# Mutational analysis of a nanobody against ApaG

The target is the bacterial Co2+/Mg2+ efflux protein ApaG.

Target sequence: MTPEGAKAPFSRTTHDITVSVRPLYLETESNLFSRKFVFAYFIRIENRGDRTVQLLRRHWLITHDTGKVEEVEGEGVIGKQPFISPGQFHEYNSFCILESMEGFMEGTYTMQRSGGERFEVEIPRFFLKAMSN

Starting nanobody, numbered sequentially rather than by an antibody scheme: QWQLVESGGGLVQAGGSLRLSCTASGRTSGTYANGWYRQTAGNEREWVAFIFPRGTTLYADSVKGRFTISRDNAKNTVYLQMNSLKPEDTAVYYCARWVVRDSKEGFEWYWGQGTPVTVSS

Backbone model:
């Protein structure tokens, strides 16, 4: 699931869960005068482990080039708490708004294995840059 | 609270067309993005198309060139025009909406109940 124009992914593996992110600047949705820079990001979460996991929560840190840091935490992703079986993946996309032309996002997912063990999976820092890649 | 209601699903022959509609009831003010997802048995929902507040559209590779997302703001309705349908397009189609806010991503996600589409060979 890679729309045309998306950058090569940022990737990280934690506890055999690989998280890959591809950002995309949405120029038409952005407004230079109001300093709103809109980015889509496409995420693939692959379970390379041997047990099914469920994504329970997300925790994002969004850093603007101005130095402003915003924190977002909530249940699931796009209103879902997907189960990801061994060898399978879950893909979704969402968006964010920066107050500067550049910045980055990073964070964690809280996952749960069958049996109830919870653990955190790192979302790699990915850079957001307005204008063409 | 407002709700999303999908309609327009049904049975269609391969190569045919359907137009899905998603109408939000209740409050209509605010900035929001809309999308369509679909789900086949035993799988998680997969993304199909997005339309953003200023008109940007994005499509999954599997539907690009065949499906068109559009919206009529006066009717508070989003459409998915599905052409050249294939048996692989058989799924329950869900409308989604999320609210765009200044200092947050679109984090208030709302889903419709789904409309089934069956494409026969």
């Amino acid at each position: 699931m890679t729309p045309e124009g998306a950058k090569a992914p940022f990737s990280r593996t934690t506890h055999d869960i690989t998280v890959s992110v591809r950002p995309l600047y949405l120029e038409t949705e952005s407004n230079l005068f109001s300093r709103k820079f809109v980015f889509a990001y496409f995420i693939r979460i692959e379970n390379r482990g041997d047990r099914t996991v469920q994504l329970l929560r997300r925790h994002w840190l969004i850093t603007h080039d101005t130095g402003k840091v915003e924190e977002v935490e909530g249940e699931g992703v796009i209103g879902k708490q997907p189960f990801i079986s061994p060898g399978q993946f879950h893909e979704y996309n969402s968006f964010c708004i920066l107050e500067s032309m550049e910045g980055f996002m990073e964070g964690t997912y809280t996952m749960q294995r069958s049996g109830g063990e919870r653990f955190e999976v790192e979302i790699p820092r990915f850079f957001l840059k307005a204008m063409s890649n | 609270q407002w709700q999303l209601v999908e309609s327009g699903g049904g049975l269609v022959q391969a190569g045919g067309s359907l137009r899905l509609s998603c109408t939000a009831s209740g409050r209509t003010s605010g900035t929001y993005a809309n999308g369509w997802y679909r789900q086949t048995a035993g799988n998680e929902r997969e993304w199909v198309a997005f339309i953003f507040p200023r008109g940007t559209t994005l499509y999954a590779d599997s539907v690009k060139g065949r499906f068109t997302i559009s919206r009529d703001n006066a009717k508070n309705t989003v459409y998915l025009q599905m052409n050249s349908l294939k048996p692989e397009d058989t799924a329950v189609y869900y409308c989604a909406r999320w609210v765009v806010r200044d200092s947050k991503e679109g984090f208030e996600w709302y889903w419709g109940q789904g409309t089934p589409v069956t494409v026969s060979s």

All structures and binding effects described here are computed predictions, not experimental measurements.

## Loop contacts with target E29, I78 and F95

The first mutant of the nanobody is P53S/D102G. P53 in CDR2 only grazes target E29, and D102 in CDR3 grazes target K36 and I97. The pair is predicted to render the binder neither more nor less potent, so the starting design remains the parent sequence. S53 forms a hydrogen bond to target E29, G102 has no steady partner, and binder R54 loses its hydrogen bond to the backbone of target S30. The gain and loss may cancel.

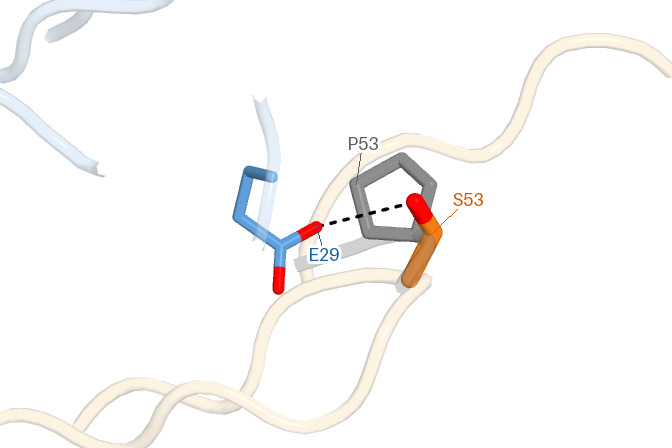
P53S beside target E29, with the old side chain in gray, the new one in orange and target residues in blue. Each close-up shows one of several predicted models, with close polar atoms joined by dashes; the description keeps to bonds found in a majority of the models.

W98M/W109L replaces two CDR3 tryptophans, which rest on target F95 and I78, respectively. It is modelled as neutral for binding and is not retained. M98 still meets target F95, but L109 only brushes target I78, and binder W111 loses its hold on that residue. New packing of binder Y32 on target V38 and F95 may compensate, as may the separation of binder R45 from the like-charged target K80.

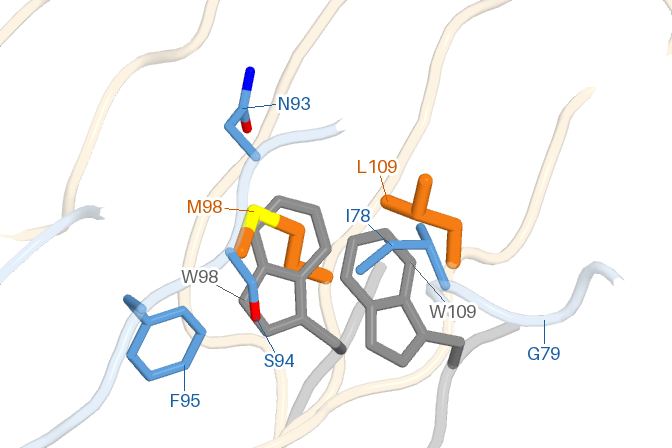
W98M and W109L with target I78, N93 and F95.

D102G/W109I again alters the aspartate near target K36 and I97 and the tryptophan on target I78. The computed outcome is a complex of essentially unchanged stability, and the parent sequence stands. I109 keeps the contact with target I78, suggesting that an aliphatic side chain can serve here. Elsewhere, binder Y32, Y37 and E44 gain contacts while V100 and W111 lose some.

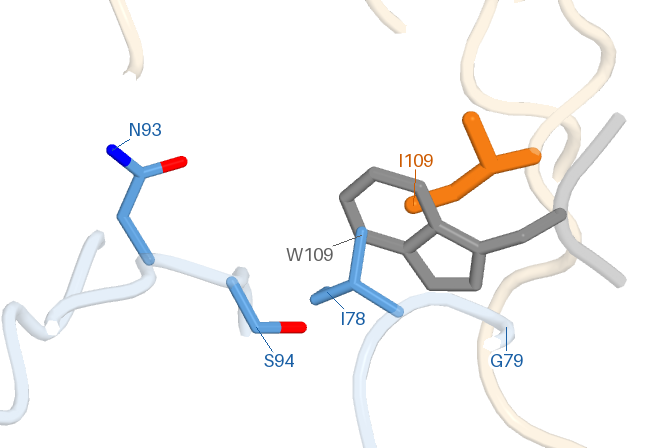
W109I with target I78, G79, N93 and S94.

## CDR2 and the target surface from L24 to S30

In T56P/D102E, the original T56 lies against target E29 and hydrogen-bonds to it through both backbone and side chain, whereas D102 is peripheral. Should these mutations be adopted, the target is expected to be held far more weakly, so they are dropped. The mutant has no reliably predicted binding orientation. Proline lacks both the amide hydrogen and the hydroxyl of threonine, a plausible cause, although D102E is not tested separately.

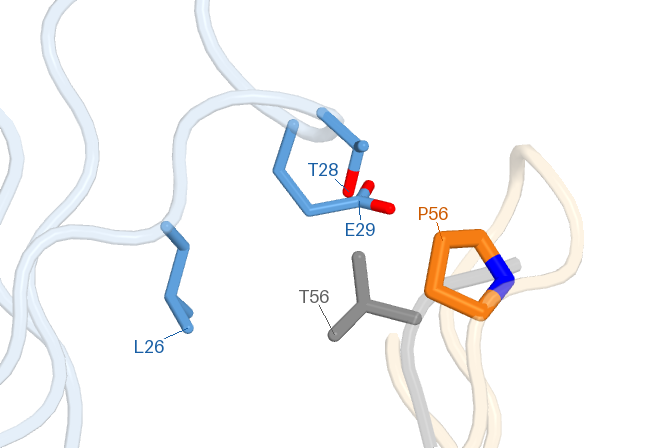
T56P with target L26, T28 and E29.

R54E/W109L changes the tryptophan on target I78 and an arginine that lies against target T28 and E29, with hydrogen bonds to E29 and S30. The pair renders the binder far less potent in the prediction and is rejected. No dependable complex emerges. Because W109L is tolerated alongside W98M, repulsion between binder E54 and target E29 is the likelier explanation.

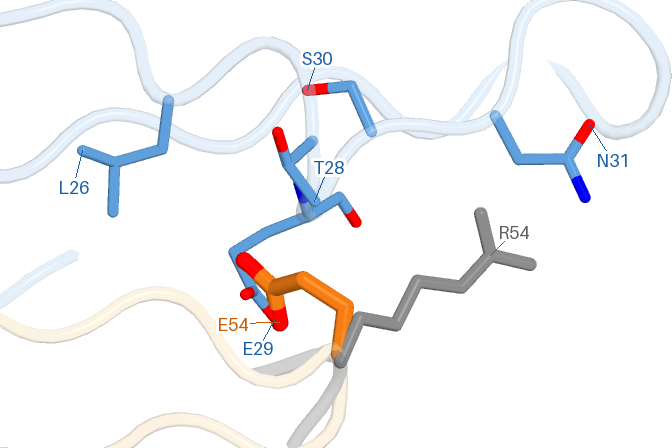
R54E superimposed on the parent pose, with target T28, E29 and S30.

F52N/R54Y replaces the same arginine together with F52, whose ring contacts target L26, E29 and F95. The combination is predicted to be highly unfavorable for binding and is not kept. The binder's placement becomes uncertain. Asparagine probably cannot cover the nonpolar surface that the ring spans, but the tyrosine may also contribute.

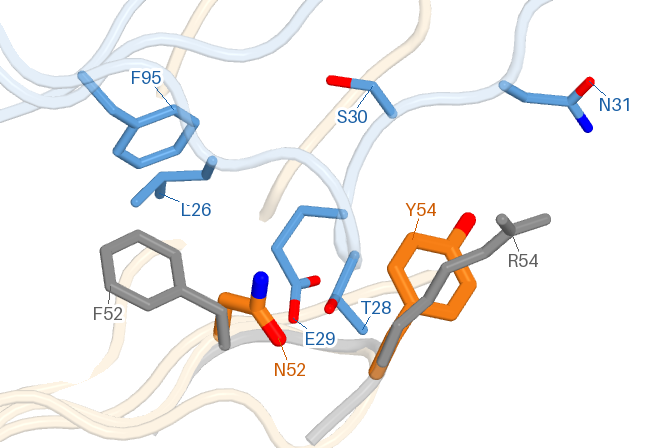
F52N and R54Y superimposed on the parent pose, with target L26, E29 and F95.

F52M/P53I exchanges that ring and the adjacent proline, which lightly touches target E29. The modelled outcome is a greatly destabilized complex, and the parent sequence is retained. There is no trustworthy pose from which to read contacts. Flexible methionine may substitute poorly for a flat ring, or losing the proline may loosen the loop, though P53S is tolerated in the first mutant.

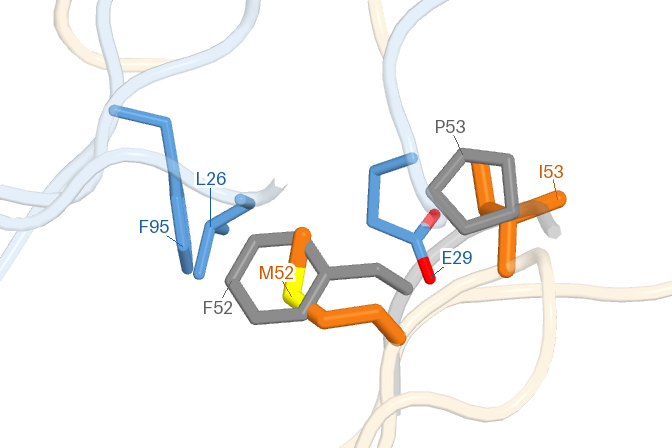
F52M and P53I with target L26, E29 and F95.

L58H/E105D alters a CDR2 leucine that sits on target L24 and F42, and a CDR3 glutamate that touches target V72 and forms a salt bridge with target R58. If it is adopted, the predicted hold on the target will be far weaker, so it is set aside. The binding geometry is again unresolved. A polar histidine may suit the hydrophobic patch poorly, and the shorter aspartate may fail to reach target R58, but the two effects cannot be separated.

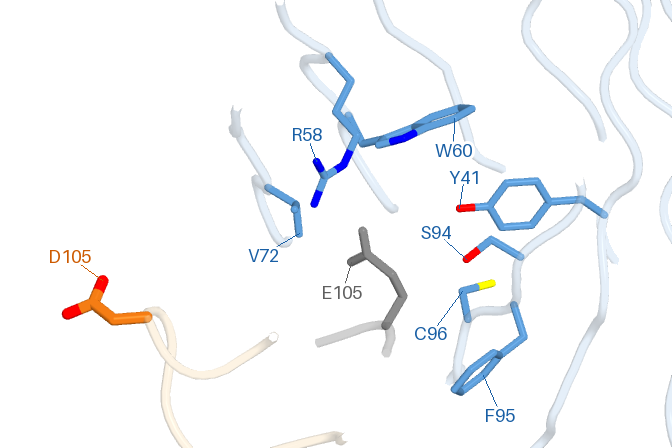
E105D superimposed on the parent pose, with target R58, W60 and V72.

## CDR1 and position 105 of CDR3

T31W/E105N changes T31 in CDR1, which has no persistent target contact, and the glutamate paired with target R58. It renders the binder far more potent in the model, and this mutant becomes the parent sequence. W31 lies against target V38 and F95. N105 trades the salt bridge for packing on target I62 and C96 and hydrogen bonds to target E70 and the I97 backbone. Binder Y37 also gains a hydrogen bond to target N93. Both the added nonpolar contact and a neutral amide able to approach target E70 may help.

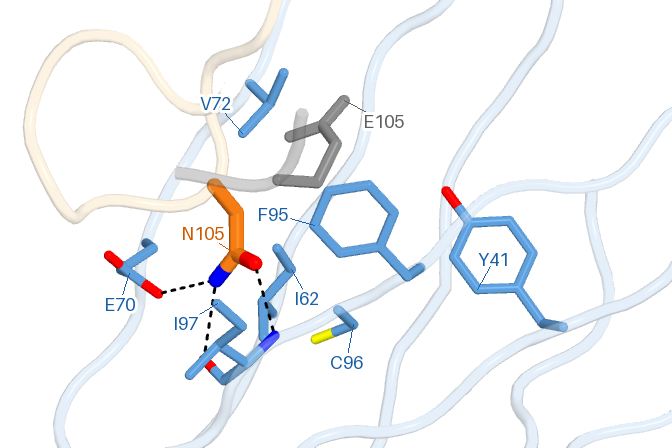
E105N with target I62, E70, C96 and I97.

W31L shrinks the side chain that now covers target V38 and F95. It is computed to be strongly unfavorable for binding, so W31 stays. L31 makes no lasting contact with the target. Hydrophobicity alone thus seems insufficient, and the position probably needs the reach and broad face of the indole ring.

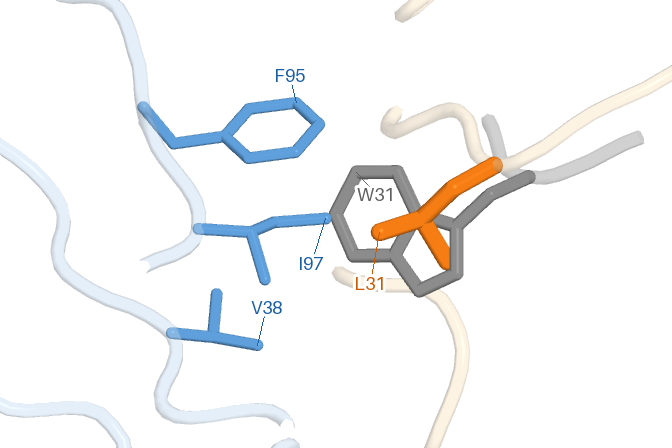
W31L with target V38, F95 and I97.

R54M/N105V replaces the arginine on target T28 and E29 and the asparagine bonded to target E70 and I97. The predicted outcome leaves the complex about as stable as before, and neither mutation is carried forward. M54 preserves the packing and the backbone hydrogen bond to target E29, losing the bond to target S30. V105 still contacts target I62 and C96 without hydrogen bonds. Neither the positive charge at 54 nor the amide at 105 appears essential.

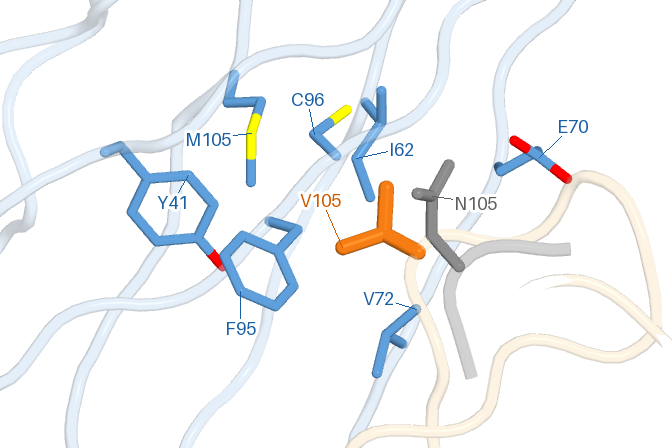
N105V with target I62, E70 and C96.

## The target strands around N93, F95 and E70

F50N changes a CDR2 phenylalanine that rests against target N93. With this mutation adopted, the target is expected to be held more tightly, and the mutant becomes the parent sequence. N50 hydrogen-bonds to target N93, while binder Y37 loses its bond to that residue and binder L58 regains contact with target F42. An amide is probably a better partner for the polar target asparagine than a nonpolar ring is.

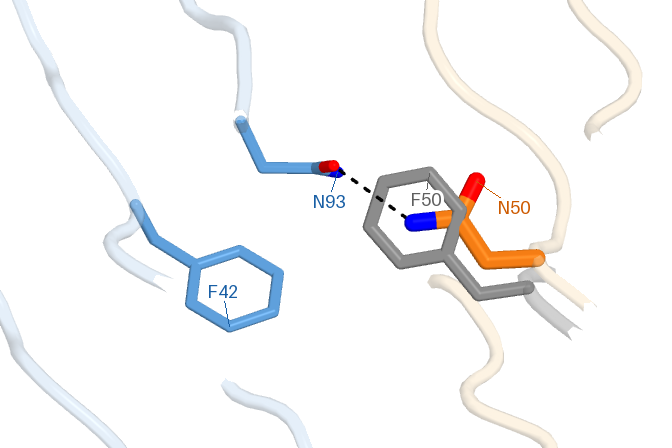
F50N with target F42 and N93.

V100Q/G106S alters two CDR3 residues, a valine in contact with target F95 and a glycine that skims target V72. The pair is predicted to render the binder more potent, and both mutations enter the parent sequence. Q100 only grazes target K36 and I97, S106 remains at the edge of target V72, and binder Y37 recovers its hydrogen bond to target N93. The contacts of the mutated residues do not explain the gain, and neither can be credited alone.

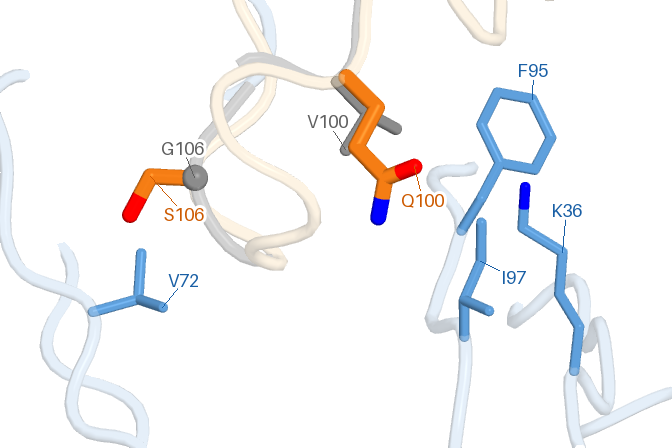
V100Q and G106S with target K36, V72, F95 and I97.

F52H substitutes the ring that spans target L26, E29 and F95. It is modelled as highly unfavorable for binding, and F52 is kept. H52 retains target E29 and F95 but no longer reaches target L26, and binder Y37, W47 and N105 also lose contacts. The smaller, more polar ring probably fills this site poorly, consistent with the earlier mutants carrying asparagine or methionine here.

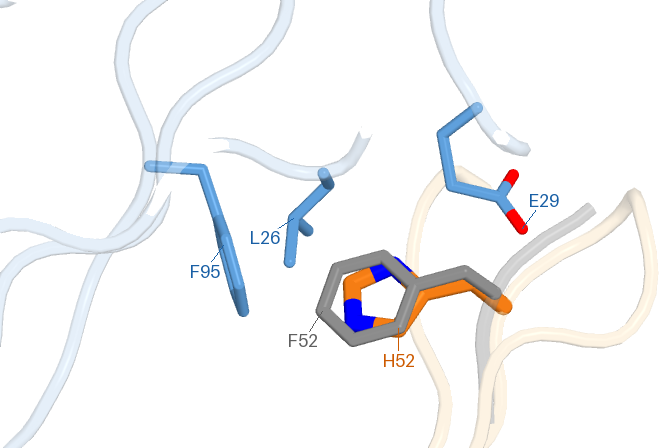
F52H with target L26, E29 and F95.

R54L/N105D changes the arginine on target T28 and E29 and the asparagine that engages target I62, E70, C96 and I97. The computed outcome is a less stable complex, so the parent sequence is unchanged. L54 keeps the contacts of the arginine. D105 still touches target I62 and E70 but loses its hydrogen bonds and places a negative charge beside that glutamate. Binder Y37 and W109 lose contacts with target N93 and R58, respectively. Repulsion at 105 is the likely cause, although R54L is not tested alone.

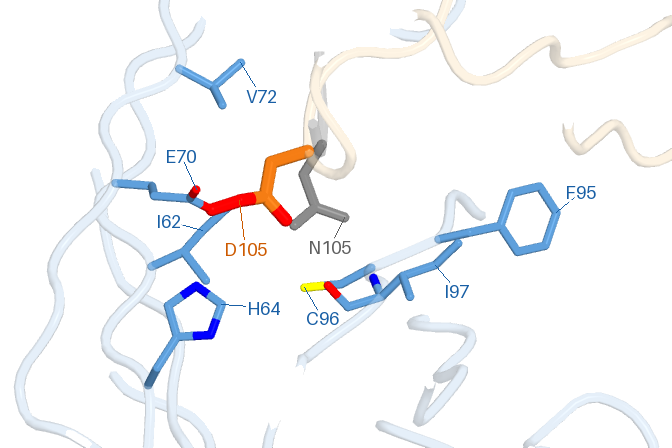
N105D with target I62, E70, C96 and I97.

## The interface as a whole

The best design in the series is T31W/F50N/V100Q/E105N/G106S. It is predicted to bind far better than the starting nanobody, with a confidently modelled interface.

Final sequence: QWQLVESGGGLVQAGGSLRLSCTASGRTSGWYANGWYRQTAGNEREWVANIFPRGTTLYADSVKGRFTISRDNAKNTVYLQMNSLKPEDTAVYYCARWVQRDSKNSFEWYWGQGTPVTVSS

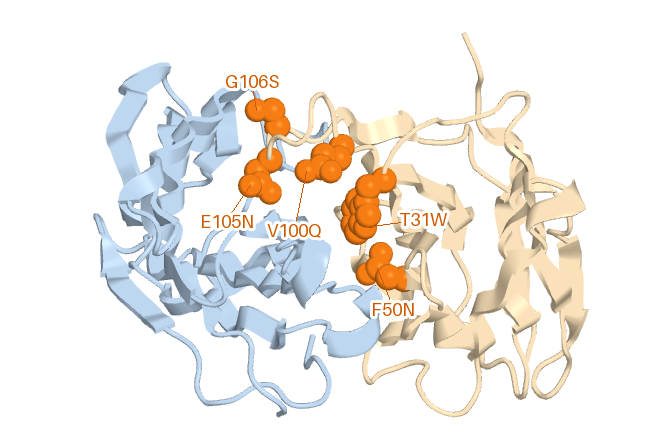
The final complex, with the target in pale blue, the binder in pale orange and side chains that differ from the start as orange spheres.

The predictions favor a binder that surrounds target F95 with large aromatic side chains. Single mutations support tryptophan at 31 and phenylalanine at 52, and binder W98 and F107 share the same patch. Binder Y37, W109 and W111 cover target I78, and binder L58 covers target L24 and F42. Positions 98 and 109 appear to tolerate smaller hydrophobic residues.

At the polar sites, the predictions favor asparagine at 50 opposite target N93 and an uncharged residue at 105, either asparagine or valine, near target I62 and E70. They also favor keeping the hydrogen bonds from binder residues 54 to 56 to target E29, and glutamine at 100 together with serine at 106.

The clearest changes to avoid are smaller side chains at 31 and 52. Evidence from paired mutations also argues against proline at 56, histidine at 58, and acidic residues that face target E29 from position 54 or target E70 from position 105.